Client: My target is a bacterial lysozyme. Where does the antibody Fv sit on it?

Consultant: It is modelled against a patch of helices and their connecting loops. All the structures and shifts in binding we discuss are computed, not measured.

Client: The target sequence is: MVGDYSIRPCCRQFYGRNLIAQGISEEEARVLLERDVARAWHEVREHLPWAESQLSVVRFAVLVNMTFNLGIQGLLGFHEMLQALQQGDYAGAADAMVQSLWYQQTGERARTLVEQMRSNRWPALPRTTAL

The starting Fv, numbered sequentially along each chain, is: VH: QVQLVQSGAEVKKPGASVKVSCKGSGYDMTEYNLHWVRQAPGQRLEWIGEIDPSNSATKYNQKFKGRVTLTVDISASTAYMELSSLRSEDTAVYYCARLALSKSSKGDIWGQGTLVTVSS VL: DVVMTQSPLSLPVTPGEPASISCRSSQSLVQWNGLNNLNWYLQKPGQSPQLLIYGASNRASGVPDRFSGSGSGTDFTLKISRVEAEDVGVYYCMQYVQRPWTFGQGTKVEIK

Here is the predicted structure of the unmutated complex.
Amino acid sequence: MVGDYSIRPCCRQFYGRNLIAQGISEEEARVLLERDVARAWHEVREHLPWAESQLSVVRFAVLVNMTFNLGIQGLLGFHEMLQALQQGDYAGAADAMVQSLWYQQTGERARTLVEQMRSNRWPALPRTTAL
Amino acid sequence: QVQLVQSGAEVKKPGASVKVSCKGSGYDMTEYNLHWVRQAPGQRLEWIGEIDPSNSATKYNQKFKGRVTLTVDISASTAYMELSSLRSEDTAVYYCARLALSKSSKGDIWGQGTLVTVSS
Amino acid sequence: DVVMTQSPLSLPVTPGEPASISCRSSQSLVQWNGLNNLNWYLQKPGQSPQLLIYGASNRASGVPDRFSGSGSGTDFTLKISRVEAEDVGVYYCMQYVQRPWTFGQGTKVEIK
């Protein structure tokens, strides 16, 4: 009974990383995902101390997701995006993301993150009984 | 075309309140924070605060703590700044501004300004 | 609060000559990525401020190339290579590294 782990709202957009195809249990996959997300979250907070206080959790989660995908040094290379965010220019941040090589190479996840940044709305996430 | 159009000049007595409107057109207001800045006669520009229209989240300059309220009506594409307990030193031109500063942006947009005069 | 200090506060200039405006901050405006969170604005007589330079050195859209910004950390410069009559007004620097965002005192540029 105790130990059932609900995915926090800020973490749900990371669901769908296919850790189960790597031969680990669903519970192990969930624990690893939460740990990896927490690490990315702390890295963003450490390197961009303004972001958590100035951005909504919805937009901050975009930075966390990008860090999870690219590493913190990869995120920090998005100079135009980050500068736009400091001034509350979310359309400019989204446009900077679209103009990146990362956007061209990442496909559907990048499109989802761009829309999340622009709209301040959580993406719809698939639900399955296989969870 | 993108623009911010503010309400007209106001004359107020000390202790009153003023509410300045800022109507945006030509863009989606939910995609940008909206900032409020004032300029007293002969003085520098002074940042008052900002609002995220998508969720009404605000940040204020502590100098105005408890006296300023920023709101937005998305259906009317209009933001408001209310300043209460007015003093003579609140006499200034009040601006709203959308700040959009990246290589992909077309620069910032400022309202035309609203003169608020506080006198006995 | 970050204090922004401009010099000179008044700058009379002969048309066609260069102008240079200094802005200094009480703390570094450099971020993790080497970018500087400093903008330059021009307020022409009777008008709202308009952006000239963002990120210390990037011209905003539609700004003539006679305007250039430079500097890093705490010390920044706006240069006008050849002042024109339309450049008259008050120039402000602004920091956006931390809230509240703060402006310099302004530099009034006028034709002498």

The first design makes heavy N55→D in CDR-H2, where the asparagine grazes target S56 and N120. True or false: it no longer binds as well as the start.

Consultant: False; it is predicted to bind far better and becomes our baseline. The aspartate hydrogen-bonds to target N120, probably because a charged carboxylate is a stronger acceptor than an amide.

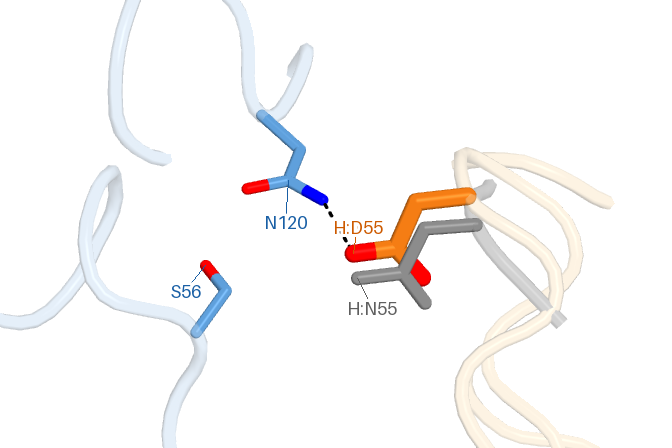
Heavy N55→D, with the old side chain gray, the new one orange, and target S56 and N120 blue. The close-ups each come from a single predicted structure, whose polar contacts are dashed; the text goes by what most predictions agree on, which may be fewer bonds.

Client: Heavy N33 in CDR-H1 nestles against target G88 and Y90, pairing backbones with the former and hydrogen-bonding to the latter. Evaluate N33→H.

Consultant: Predicted affinity falls sharply, and no reliable pose emerges. A ring may be too bulky for a spot so near the target's backbone.

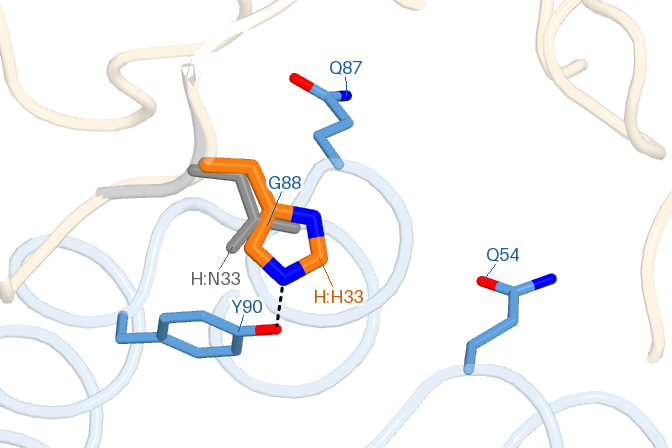
Heavy N33→H beside target Q54, Q87, G88 and Y90.

Client: Now take heavy T30→Q and S102→N with light W32→S and Y54→N. Heavy T30 brushes target R59 and R118, and heavy S102 brushes E80, A84 and D89. Light W32 rests on target L48, L76, H79 and L82, while light Y54 has no lasting contact. My colleague expects poorer binding. Do you?

Consultant: Yes, it is predicted to be far poorer, with no dependable pose. Losing the tryptophan's hydrophobic surface is a plausible cause, though the four changes cannot be separated.

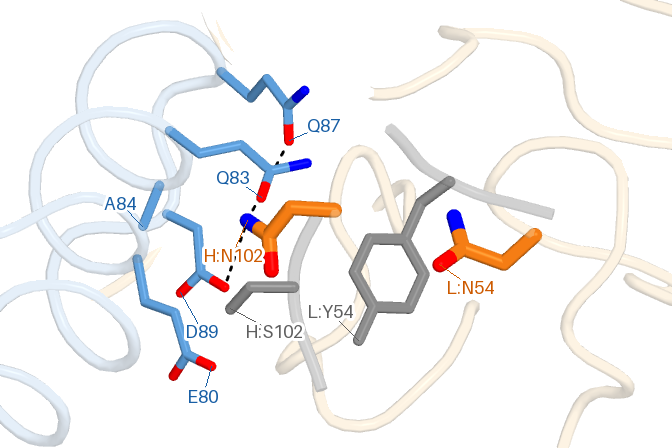
Heavy S102→N and light Y54→N with target E80, Q83, A84, Q87 and D89.

Client: Light L35 in CDR-L1 only skims target H79. Could L35→V weaken the interaction?

Consultant: Unlikely; computed binding stays similar. Valine skims target Q83 instead, so neither side chain seems to contribute much. The baseline keeps leucine.

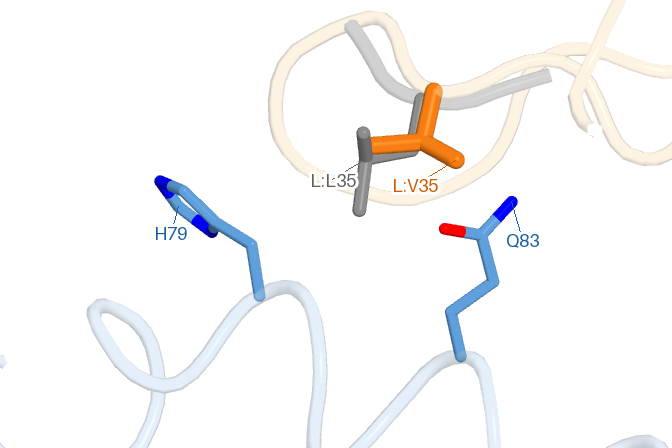
Light L35→V near target H79 and Q83.

Client: Light R99 in CDR-L3 lies against target Q54 and hydrogen-bonds to it. True or false: R99→N binds less well than the baseline.

Consultant: True, by prediction. Asparagine makes no stable contact, probably for lack of reach. Hydrogen bonds from heavy H35 to the target Q87 backbone and from heavy S105 to target D89 also disappear. Arginine stays.

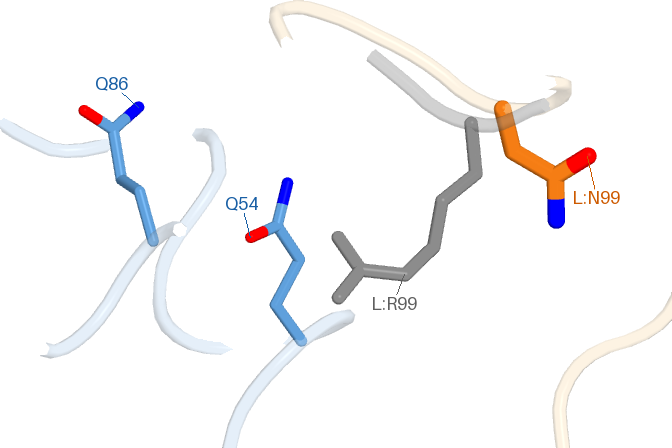
Light R99→N with target Q54 and Q86.

Client: Evaluate heavy N33→Y together with heavy S105→N. The asparagine holds target G88 and Y90, and the serine hydrogen-bonds to target D89.

Consultant: Modelled affinity drops steeply, leaving no trustworthy pose to inspect. Given the histidine result, I suspect crowding at heavy position 33, but either change could contribute.

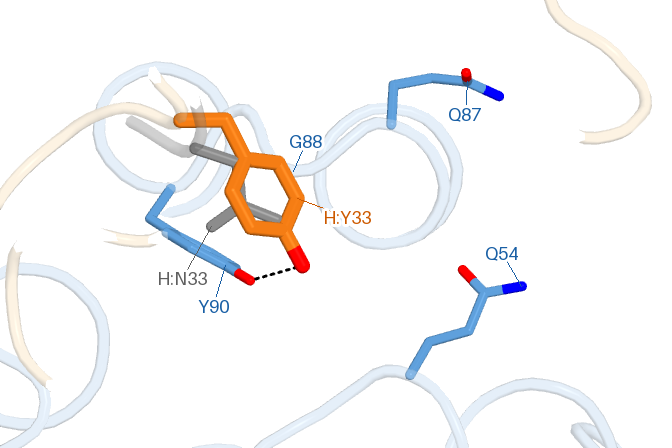
Heavy N33→Y beside target Q54, Q87, G88 and Y90.

Client: Another design combines heavy E31→Q, L99→F and L101→Y with light N37→D. Heavy E31 pairs backbones with target Y90 and A91 and leans on A91 and R118. Heavy L99 grazes target Q87 and D89, heavy L101 rests on Q83 and Q87, and light N37 hydrogen-bonds to Q86. Is binding poorer, as my colleague thinks?

Consultant: No, it is predicted to be stronger, and all four changes enter the baseline. Heavy Q31 keeps the backbone pairing and adds a hydrogen bond to the target R118 backbone, plausibly because an amide can donate where a carboxylate cannot. Heavy Y101 lies on target Q83 and A84 and makes a backbone hydrogen bond to D89. Heavy F99 and light D37 keep their predecessors' contacts. The new bonds may explain the gain, but no single change can claim it.

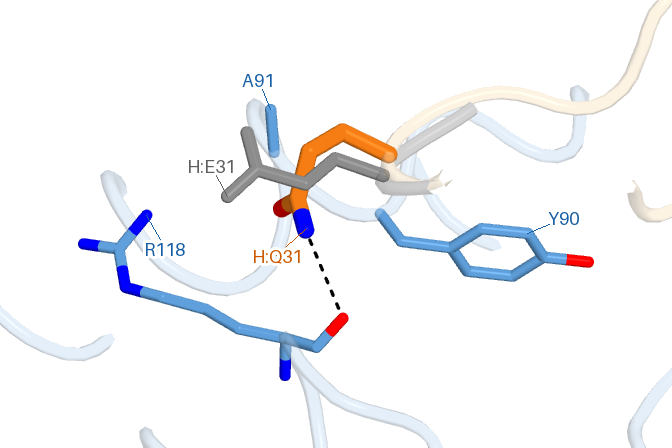
Heavy E31→Q with target Y90, A91 and R118.

Client: Heavy N33 still engages target G88 and Y90. Could N33→Y alone weaken the interaction?

Consultant: Yes, it is expected to weaken it severely, and the pose is uncertain. Tyrosine here is enough to do the harm, presumably by overfilling a space suited to a small amide.

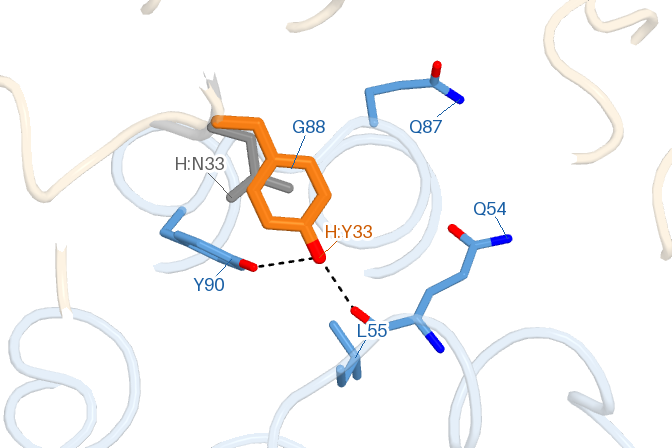
Heavy N33→Y among target Q54, L55, Q87, G88 and Y90.

Client: Consider heavy S102→E with light Q31→N. The serine brushes target D89 and G92, and the glutamine hydrogen-bonds to target Q86. True or false: this falls short of the baseline.

Consultant: False; predicted binding improves, and both changes carry forward. Light N31 bonds to target Q83 instead, while heavy E102 has no persistent contact. Heavy S104 now meets target G92, and light W32 meets target W50. The loops may settle more snugly, though either change could be responsible.

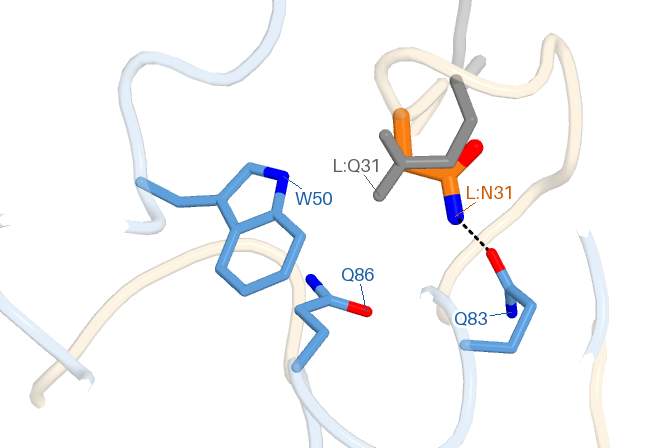
Light Q31→N with target W50, Q83 and Q86.

Client: Heavy Y32 lies across target D89 and A91. How does Y32→K affect affinity?

Consultant: Computed affinity decreases, so tyrosine stays. Lysine forms a salt bridge with target D89 but leaves A91. Heavy Q31 also loses its bond to target R118, and heavy A100 its contact with D89. The charge pair apparently cannot repay the loss of the ring's packing.

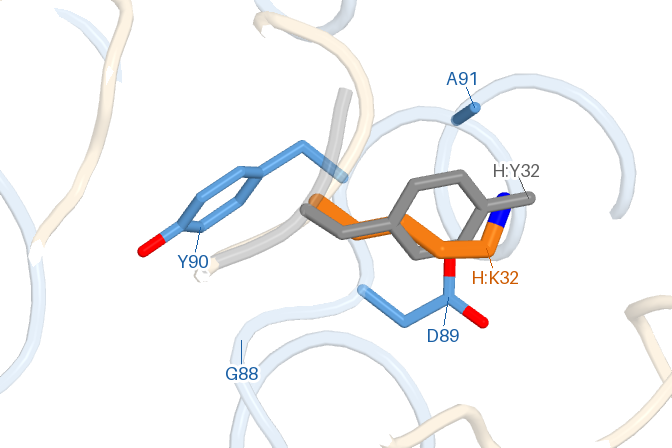
Heavy Y32→K beside target G88, D89, Y90 and A91.

Client: What about heavy Q31→D and Y32→R with light W32→Y and V97→T? Heavy Q31 bonds to the backbone of target Y90, A91 and R118, and heavy Y32 covers D89 and A91. Light W32 sits on target L48, W50 and L82, and light V97 grazes Q86. My colleague suspects weaker binding. Your opinion?

Consultant: The prediction agrees: far weaker, with a shifted pose. Heavy D31 loses the bond to target R118, and heavy R32 trades A91 for a salt bridge with D89. Light Y32 moves onto target P49 and W50, while light T97 still grazes Q86. Heavy A100 and S105 lose their hold on target D89, and light D37 its bond to Q86. The damage probably has several sources.

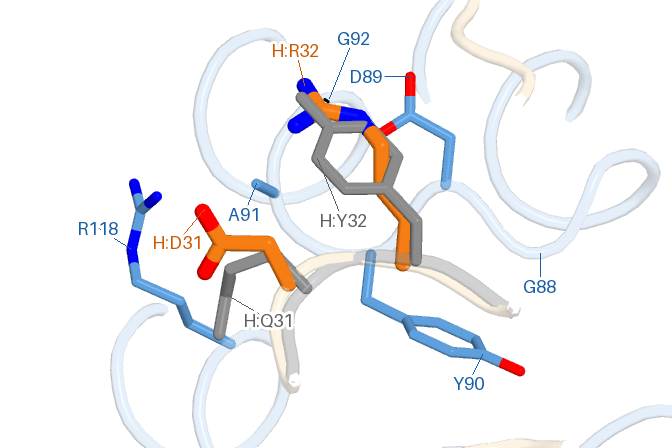
Heavy Q31→D and Y32→R with target G88 through G92 and R118.

Client: Heavy F99 in CDR-H3 makes only glancing contact with target Q87. Could F99→L, restoring the starting residue, weaken the interaction?

Consultant: Unlikely; it is predicted to strengthen it, and leucine joins the baseline. Its own contact is just as faint, so the benefit looks indirect. Heavy Y101 gains a hydrogen bond to target E80 and packing against D89, and light N33 gains a bond to target Q83. Perhaps the smaller residue lets the loop seat better, which suggests the earlier group of four gained despite phenylalanine.

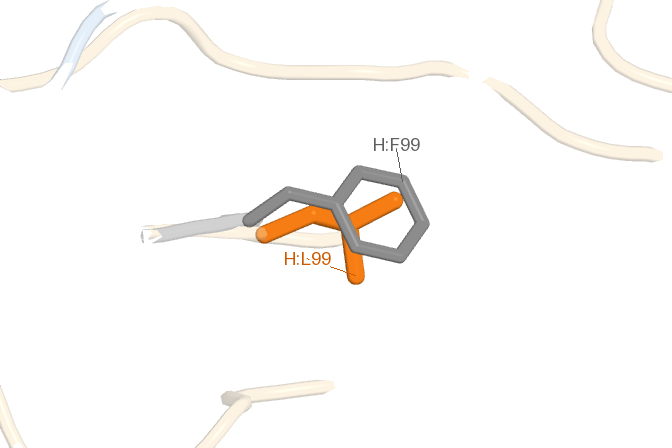
Heavy F99→L, with no target residue near enough to draw.

Client: Take heavy Q31→W, N33→W and D52→L with light N33→T. Heavy Q31 and N33 hold target G88, Y90, A91 and R118 between them. Heavy D52 forms a salt bridge with target R59 and touches Y90, and light N33 bonds to target H79 and Q83. True or false: binding suffers.

Consultant: True, and heavily so in the prediction, with no credible pose. A large ring at heavy position 33 fits the earlier losses, and removing the salt bridge may add to the cost.

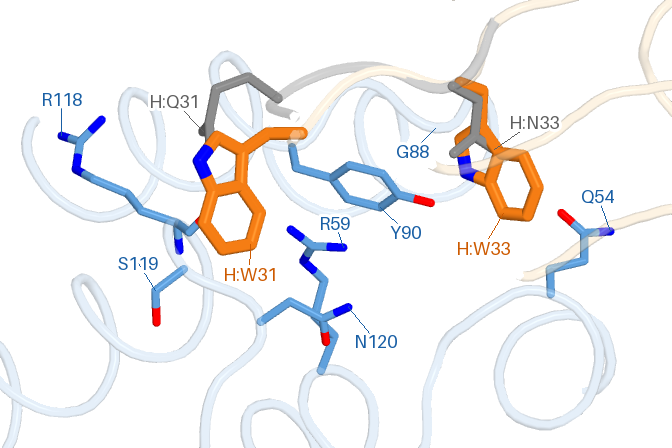
Heavy Q31→W and N33→W laid onto the baseline's pose, near target residues including R59, G88, Y90 and R118.

Client: Evaluate heavy Y101→L with light R99→K. The tyrosine spans target E80, Q83, A84, Q87 and D89, and the arginine bonds to target Q54 and the Q86 backbone.

Consultant: Expected affinity decreases greatly. Leucine manages only packing against target Q83 and a backbone bond to Q87, lysine scarcely reaches Q54, and heavy S105 loses its bond to target D89. Both replacements offer less surface and fewer hydrogen-bonding options, so both may contribute.

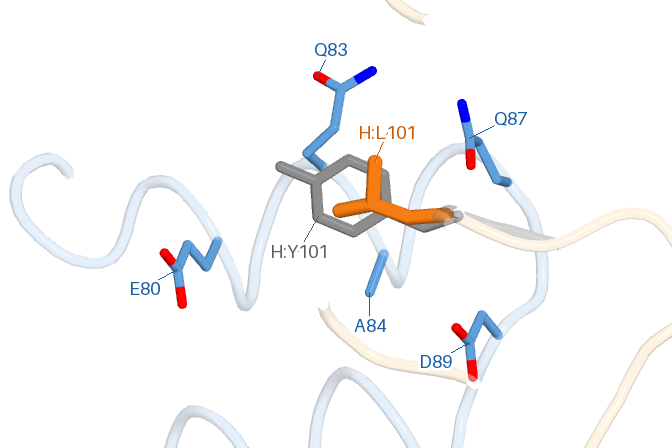
Heavy Y101→L with target E80, Q83, A84, Q87 and D89.

Client: Which design ranks best overall?

Consultant: The one carrying heavy E31→Q, N55→D, L101→Y and S102→E with light Q31→N and N37→D. It is predicted to bind far better than the start, with a confidently modelled interface. Its sequence is: VH: QVQLVQSGAEVKKPGASVKVSCKGSGYDMTQYNLHWVRQAPGQRLEWIGEIDPSDSATKYNQKFKGRVTLTVDISASTAYMELSSLRSEDTAVYYCARLAYEKSSKGDIWGQGTLVTVSS VL: DVVMTQSPLSLPVTPGEPASISCRSSQSLVNWNGLNDLNWYLQKPGQSPQLLIYGASNRASGVPDRFSGSGSGTDFTLKISRVEAEDVGVYYCMQYVQRPWTFGQGTKVEIK

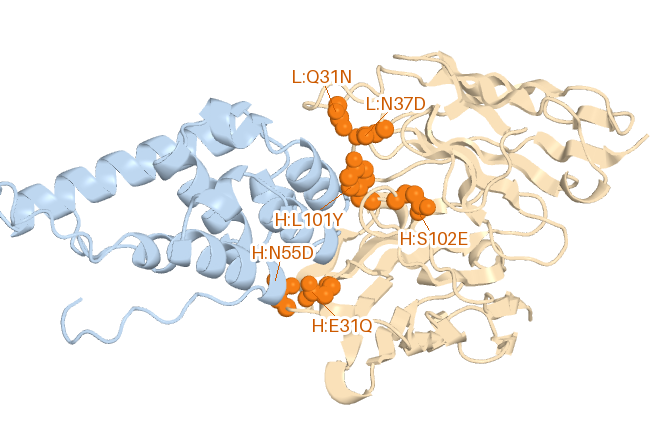
The final complex, with the target pale blue, the binder pale orange, and side chains that differ from the start as orange spheres.

Client: So what does this target want from a binder?

Consultant: The predictions favor backbone pairing between CDR-H1 and target G88, Y90 and A91, with a compact asparagine at heavy 33 and tyrosine at heavy 32. They also favor aspartate at heavy 55 facing target N120, and a long arginine at light 99 reaching target Q54.

The best model also uses heavy Y101 and light W32 for broad aromatic packing, heavy D52 against target R59, and amides at position 31 of both chains for hydrogen bonds, though these were only changed in groups.

The predictions argue against rings at heavy 33, phenylalanine at heavy 99, and giving up the packing of heavy Y32 for a salt bridge.